# Fitting a minibinder to riboflavin kinase

The starting design is a 69-residue, three-helix minibinder that lies with its first helix across riboflavin kinase from Candida glabrata.

Target sequence: MTVRDVDVPIPEQPGAPYPIVTKCCDIVCGFGRGSSELGIPTANVPVDQLPEVVNKLELGVYFGYAKVTPVAHDLEQVEREDGRVVSYNYGSHLEEDNGDLEVLPVVLSVGKNPFYHNDFKTVEIHILHDFKSTFYGAKIKFNILGYVRPELDYTSKEALIEDIKTDIEISKQVLDTEPYRAHMAELLK

Starting design: QKKEASRKLQSAAYQFYFGIRSYKKYNPDISRSELEDLFNDAVDESLFDDDDKEFMKEIVDIVLDELFQ

The predicted pose of the binder on its target:
Amino acid sequence: MTVRDVDVPIPEQPGAPYPIVTKCCDIVCGFGRGSSELGIPTANVPVDQLPEVVNKLELGVYFGYAKVTPVAHDLEQVEREDGRVVSYNYGSHLEEDNGDLEVLPVVLSVGKNPFYHNDFKTVEIHILHDFKSTFYGAKIKFNILGYVRPELDYTSKEALIEDIKTDIEISKQVLDTEPYRAHMAELLK
Amino acid sequence: QKKEASRKLQSAAYQFYFGIRSYKKYNPDISRSELEDLFNDAVDESLFDDDDKEFMKEIVDIVLDELFQ
């Protein structure tokens, strides 16, 4: 395991408060920044749809599994507060043969909304899978199985990118152990 | 300051890291300059303030350098 300035031990199996298992949640576009205009497939979940224990989590990076499910719904154009329009396809372009509907590993960011001065946490789910299209309006069920690190201050952008890569590698390695992999079944119910 | 910007923008950096790589995967013939323009244009059209836009354009540059080695 790569040692960082902050080293958080990860147990051999999930322990309290983990696992945290969600119901099926709405996938919405993120706050009016960048990725939705480019059609980058991202999964943002309204915090009011999450278990209360999530509000007590430390800010930082977490890992788990997720499953995305299409919803039968007409395509929709949703206008953001900045006047731009985002396409909600409700998962109609998800492809089973690309593995889009499988239980997939995720890295999660628990943070504060960078555009508002409030105490609301945000949960952004970074699915470790290459989707071909966006899926706003689909449903996502996920679990949170462990903690990688707190939010950190970086002196360079290269250091931030390097830690993103390290978060991903740690998450993949841990999730591919039997005690953590066993929790994929929670998302099939 | 730089510290505050990096903490504030970590989620955006995650999104761009995954997004740039995914876009290249499904558009394999795109040039570095075309992909750079695409993502820098998205940054310029965003609600980021000027310092945050500069931060994000540097993130784009780093990810592209890695991707187009």

On helix 1, binder Tyr14, Tyr17 and Phe18 cover a largely nonpolar target patch including His126, Ile164 and Ile168. Helix 2 and the following loop meet the target loop running from Gly32 to Ile40, while helix 3 rests against target Lys157, Ile161 and Lys165.

All structures and binding outcomes here are computed predictions, not measurements. Each trial alters the incumbent, the best design so far, and is judged against it. Changes always refer to binder residues.

## Helix 1 and its surroundings

Problem 1. What do S6F, R7Y and A42M do together?

Solution. They leave the design about level with the incumbent. Binder position 7 trades a salt bridge with target Asp153 for a hydrogen bond to the backbone of target Ser109. Binder Phe6 and Met42 broaden the packing, but position 6 loses its hydrogen bond to target Tyr154, so gains and losses may cancel.

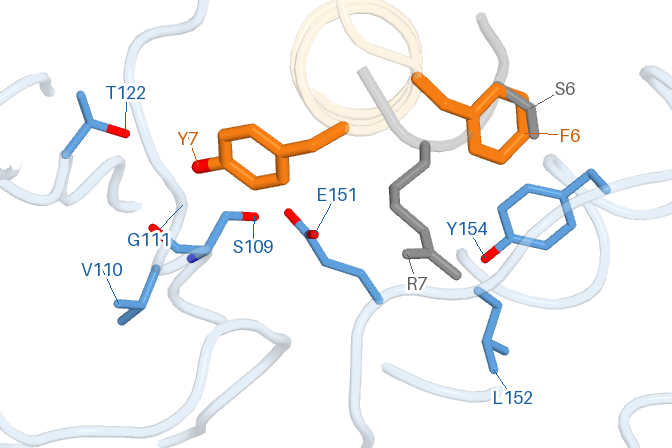
R7Y and S6F near target Ser109, Glu151 and Tyr154, with old side chains gray, new ones orange and target residues blue. Throughout, dashed lines are the polar contacts of just the one model drawn; the discussion ignores those that don't recur across predictions.

Problem 2. How do Y14H, G19I, K25N and A42M fare?

Solution. Binding is about as likely as before, by the model. Binder His14 lacks the tyrosine's hydrogen bond to target Asp167, and Asn25 replaces a salt bridge to target Asp130 with a hydrogen bond. New packing of binder Ile19 against target Ile40 may compensate.

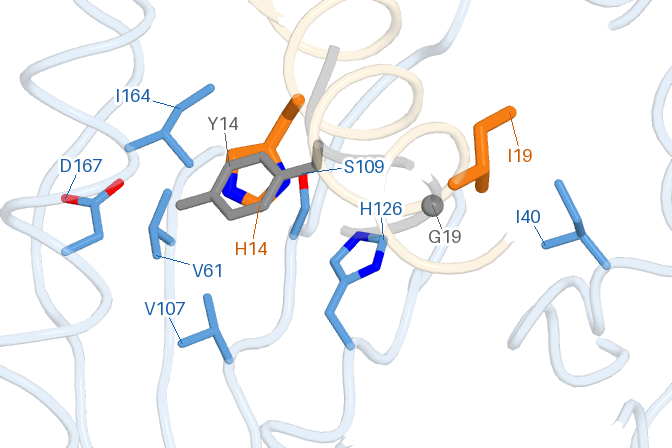
Y14H and G19I with target Ile40, Ile164 and Asp167.

Problem 3. What follows from R7H, S22I and Y23D?

Solution. The variant is inferior by the score. Binder His7 hydrogen-bonds to target Glu151, but the salt bridge with target Asp153 is gone. The binder also shifts, and its Gln10 leaves target Tyr154 and Leu160. No single change can be blamed.

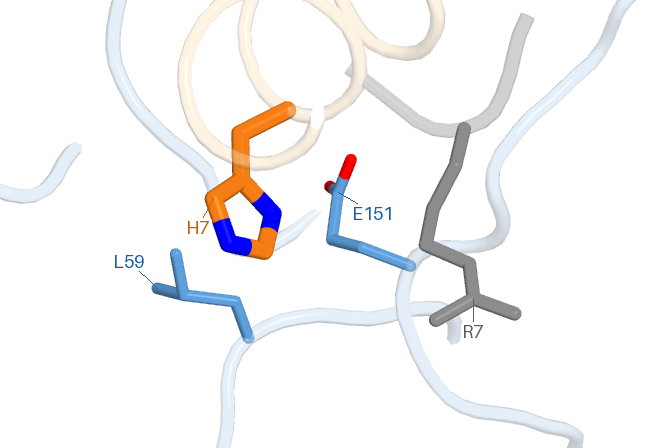
R7H beside target Leu59 and Glu151, with the old binder overlaid on the new pose.

Problem 4. Where do Q10I, S11R, A13W and S46Q leave the design?

Solution. It is far less likely to bind, by the model. Although binder Arg11 pairs with target Glu124, Ile10 cannot make glutamine's hydrogen bonds to target Arg149 and the Leu152 backbone. Losing that polar anchor plausibly contributes.

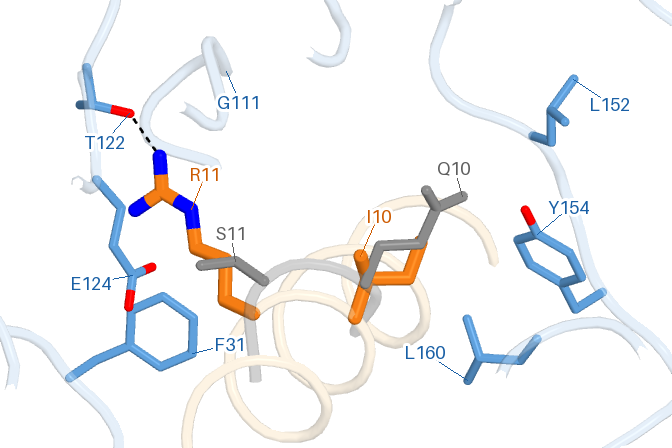
S11R and Q10I among target Phe31, Glu124 and Leu152.

Problem 5. How do S6V, F16Q, L47Q and E58Y compare with the incumbent?

Solution. By the score, they are far inferior. Binder Tyr58 gives up the salt bridge to target Lys157, Val6 loses the hydrogen bond to target Tyr154, and position 47 moves from target Gly32 and Asp82 to Arg84. The cost may be shared.

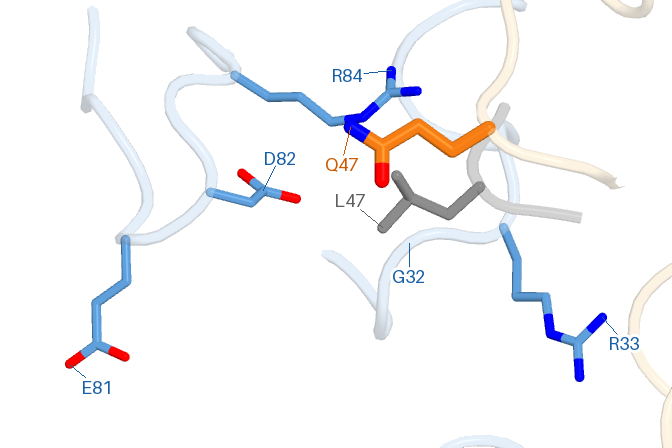
L47Q near target Gly32, Asp82 and Arg84.

Problem 6. What is the effect of K8M, F16N and F48Y?

Solution. The score hardly moves. Binder Met8 settles against target Pro114, while Tyr48 keeps target Phe115 and loses Arg33. Binder position 16 only grazes the target either way, which may explain its tolerance here.

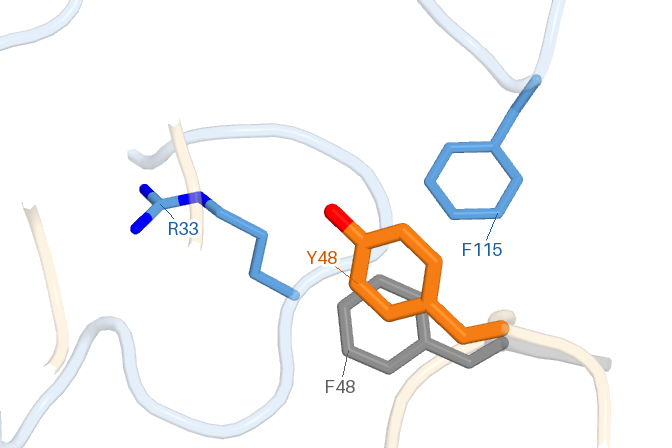
F48Y with target Arg33 and Phe115.

## The flanking helices and the central patch

Problem 7. What happens with L38Y and I62Y?

Solution. The result is roughly a tie by the score. Binder Tyr38 adds hydrogen bonds to the target loop around Ser35, and Tyr62 adds one to target Glu162. Contacts lost by binder Gln10 and Ser11 may offset them.

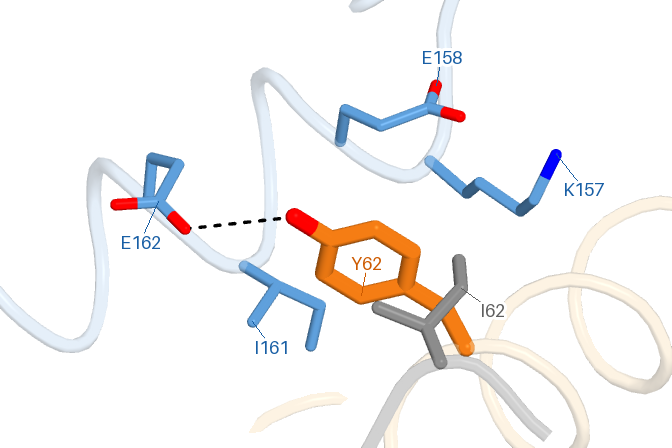
I62Y alongside target Lys157, Glu158, Ile161 and Glu162.

Problem 8. What does V63I do alone?

Solution. It makes the design more likely to bind, by the model, and enters the incumbent. Valine scarcely reaches target Ile161, whereas isoleucine, one carbon larger, rests against it. This nonpolar contact apparently outweighs the lost salt bridge between binder Arg7 and target Asp153.

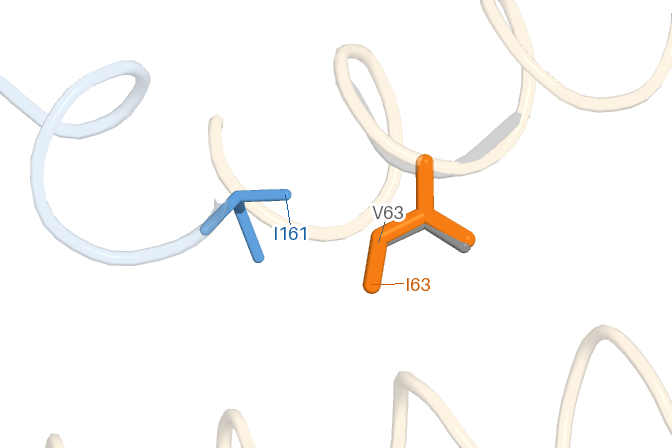
V63I next to target Ile161.

Problem 9. How do S6F and E45D perform?

Solution. They about match the incumbent by the score. Binder Asp45 preserves the salt bridge to target Arg84 despite being shorter. Binder Phe6 picks up target Tyr154 and Leu160 as binder Gln10 loses them, suggesting an even exchange.

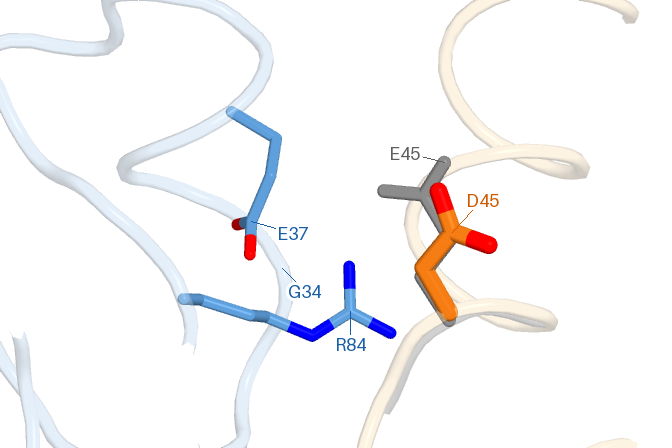
E45D with target Gly34, Glu37 and Arg84.

Problem 10. What comes of Y14I and S22N?

Solution. The pair is probably inferior by the score. Binder Ile14 keeps target Ile164 but loses Val107, His126 and Asp167, and binder Asn22 drops the hydrogen bond to target Asp130. The pose moves too, perhaps because isoleucine offers neither tyrosine's reach nor its hydroxyl.

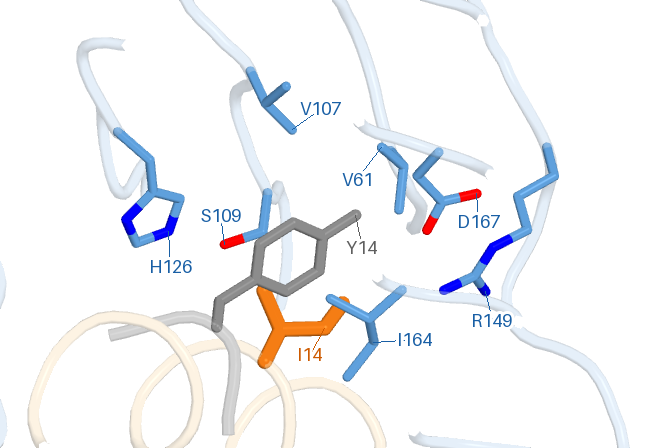
Y14I among target Val107, His126, Ile164 and Asp167.

## The loop after helix 2 and the adjoining helices

Problem 11. How does the design respond to S46E and L47N?

Solution. It is superior by the score, and both changes are kept. Where serine made little contact, binder Glu46 lies against target Gly32 and Arg33 and forms a salt bridge with Arg80, despite nearby Asp82. Binder position 47 has no lasting contact before or after, so Glu46 may matter more, though it is not tested alone.

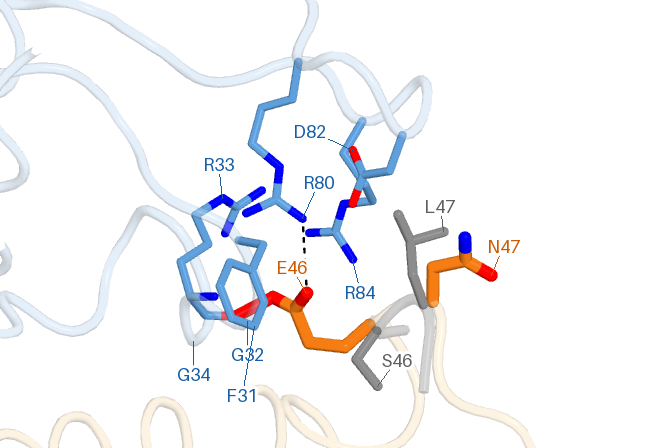
S46E and L47N near target Gly32, Arg33, Arg80 and Asp82.

Problem 12. What does I59L do?

Solution. Binding becomes less likely, by the model. Both side chains touch target Lys157 and Ile161, so those contacts do not explain the result. Leucine's different branching may fit less well.

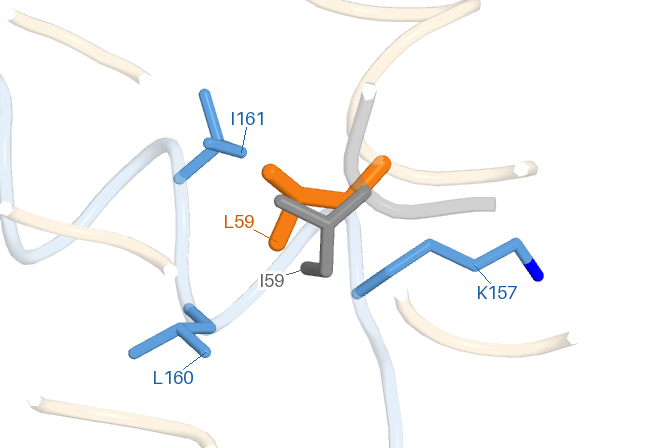
I59L beside target Lys157, Leu160 and Ile161.

Problem 13. What results from A13L, Y17L, Y26K and E46T?

Solution. This design is far inferior by the score. Binder Leu17 loses target Ile164 and Ile168, Lys26 loses hydrogen bonds to target Asn98 and Asp130, and Thr46 has no charge to pair with target Arg80. Several supports seem to weaken at once.

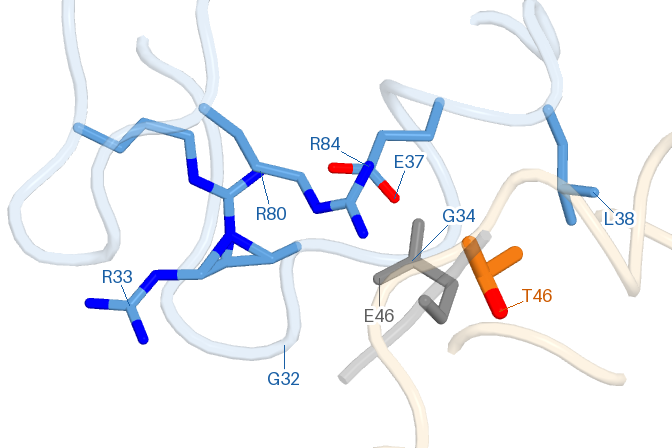
E46T with target Arg33, Gly34, Leu38 and Arg80.

## Helix 1 and the N-terminal loop

Problem 14. How does Q15E fare alone?

Solution. The design is about equally likely to bind, by the model. Binder Glu15 gains a salt bridge with target Arg33 but sits near negatively charged target Glu124, and binder Glu46 loses its bridge to target Arg80. These effects may balance.

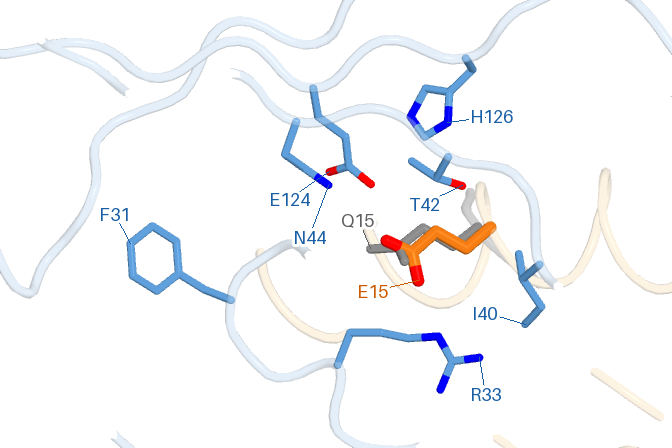
Q15E among target Arg33, Ile40, Thr42 and Glu124.

Problem 15. What if Q15E comes with A12L and Y26L?

Solution. The combination is inferior by the score. Binder Leu26 loses tyrosine's hydrogen bonds to target Asn98 and Asp130, and binder Leu12 finds no stable partner. In the shifted pose, binder Glu15 sits near target Glu124 without bridging to Arg33, which may add to the cost.

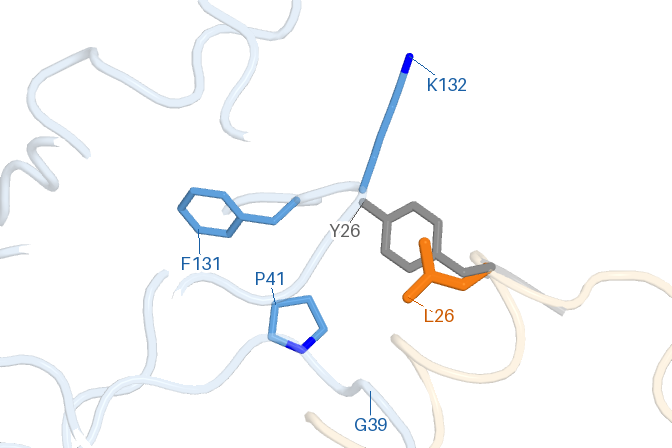
Y26L near target Pro41, Phe131 and Lys132, with the old binder overlaid on the new pose.

Problem 16. What is the outcome of F16T?

Solution. By the model, the variant is less likely to bind. Binder Phe16 touches target Gly34 in this incumbent, whereas the smaller threonine only brushes target Phe31. That ring contact was absent at the start, which may be why F16N was tolerated in trial 6.

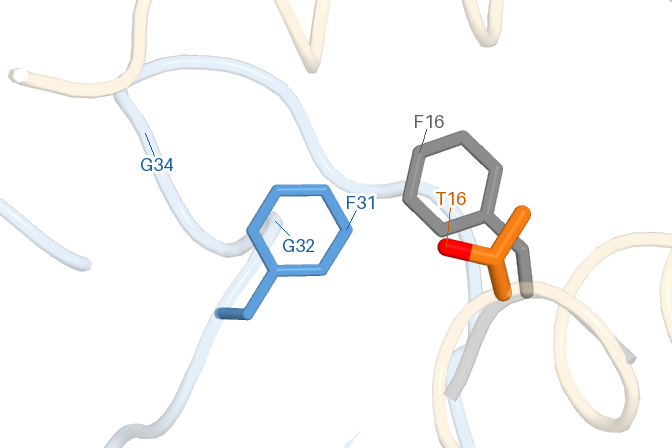
F16T beside target Phe31, Gly32 and Gly34.

Problem 17. Where do E4I, A13S and F18L lead?

Solution. They give a design superior by the score, which becomes the incumbent. Binder Leu18 keeps target His126 and exchanges Leu128 and Ile168 for Pro41. Binder Ser13 still meets target Leu160, and binder Ile4 makes little contact. These contacts offer no clear explanation.

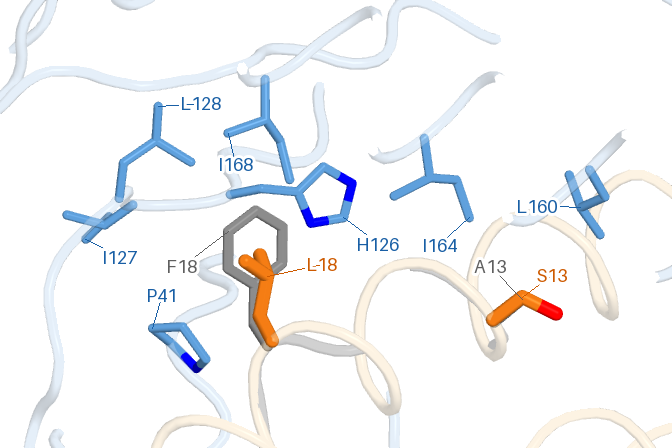
F18L and A13S with target Pro41, His126, Leu128 and Leu160.

Problem 18. How do A5I, Q15E, K25R and L38T compare?

Solution. The design is slightly more likely to bind, by the model, and all four carry forward. Binder Ile5 nestles against target Tyr154, Thr155 and Leu160, with a backbone-to-backbone hydrogen bond to Tyr154. Binder Glu15 bridges to target Arg33, while binder Arg25 and Thr38 keep their predecessors' partners. Since Q15E alone was neutral earlier, Ile5 is a plausible but unproven contributor.

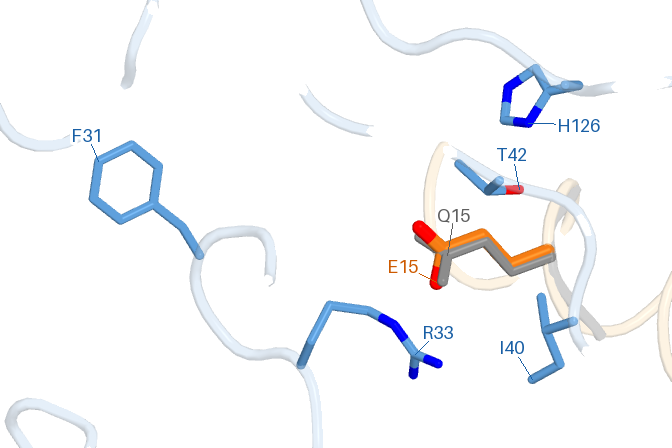
Q15E near target Arg33, Ile40 and Thr42.

Problem 19. What do K2E, S11L and Y26L produce?

Solution. The score is essentially unchanged, and the incumbent stays. Binder Leu11 touches target Glu124 without serine's hydrogen bond, and Leu26 retains target Asp130 and Lys132 without tyrosine's hydrogen bonds. Why these losses cost so little is unclear.

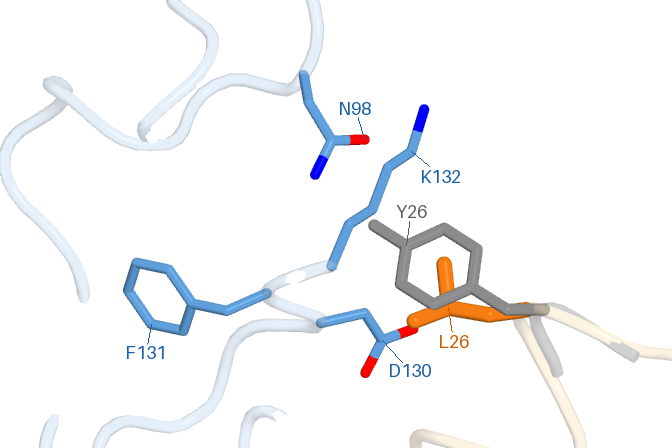
Y26L with target Asn98, Asp130, Phe131 and Lys132.

## The whole interface

The best design comes from trial 18 and is far superior to the start by the score, with a confidently predicted interface. It carries E4I, A5I, A13S, Q15E, F18L, K25R, L38T, S46E, L47N and V63I.

Final design: QKKIISRKLQSASYEFYLGIRSYKRYNPDISRSELEDTFNDAVDEENFDDDDKEFMKEIVDIILDELFQ

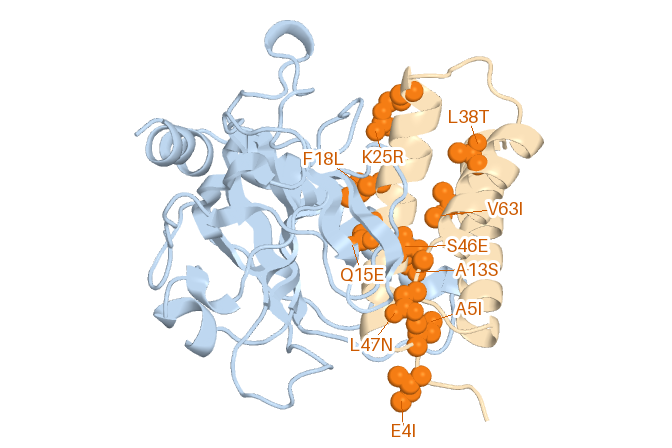
The final complex, with the target pale blue, the binder pale orange and side chains that differ from the start as orange spheres.

The predictions favor well-fitted nonpolar side chains. Single changes give the clearest evidence: isoleucine at binder positions 59 and 63 against target Ile161, and phenylalanine over threonine at binder position 16. Grouped changes suggest keeping binder Tyr14 and Tyr17 over target Ile164 and Ile168, and are consistent with leucine at binder position 18 and isoleucine at 5.

Around that core, the predictions appear to favor matched polar partners: binder Gln10 with the backbone of target Leu152, Glu46 with target Arg33 or Arg80, and Glu58 with target Lys157. Binder Tyr26 makes hydrogen bonds but is replaceable in at least one setting. Extra aromatic residues at the edges bring no evident gain, and the predictions argue against combinations that make the central tyrosines aliphatic or strip away those polar anchors.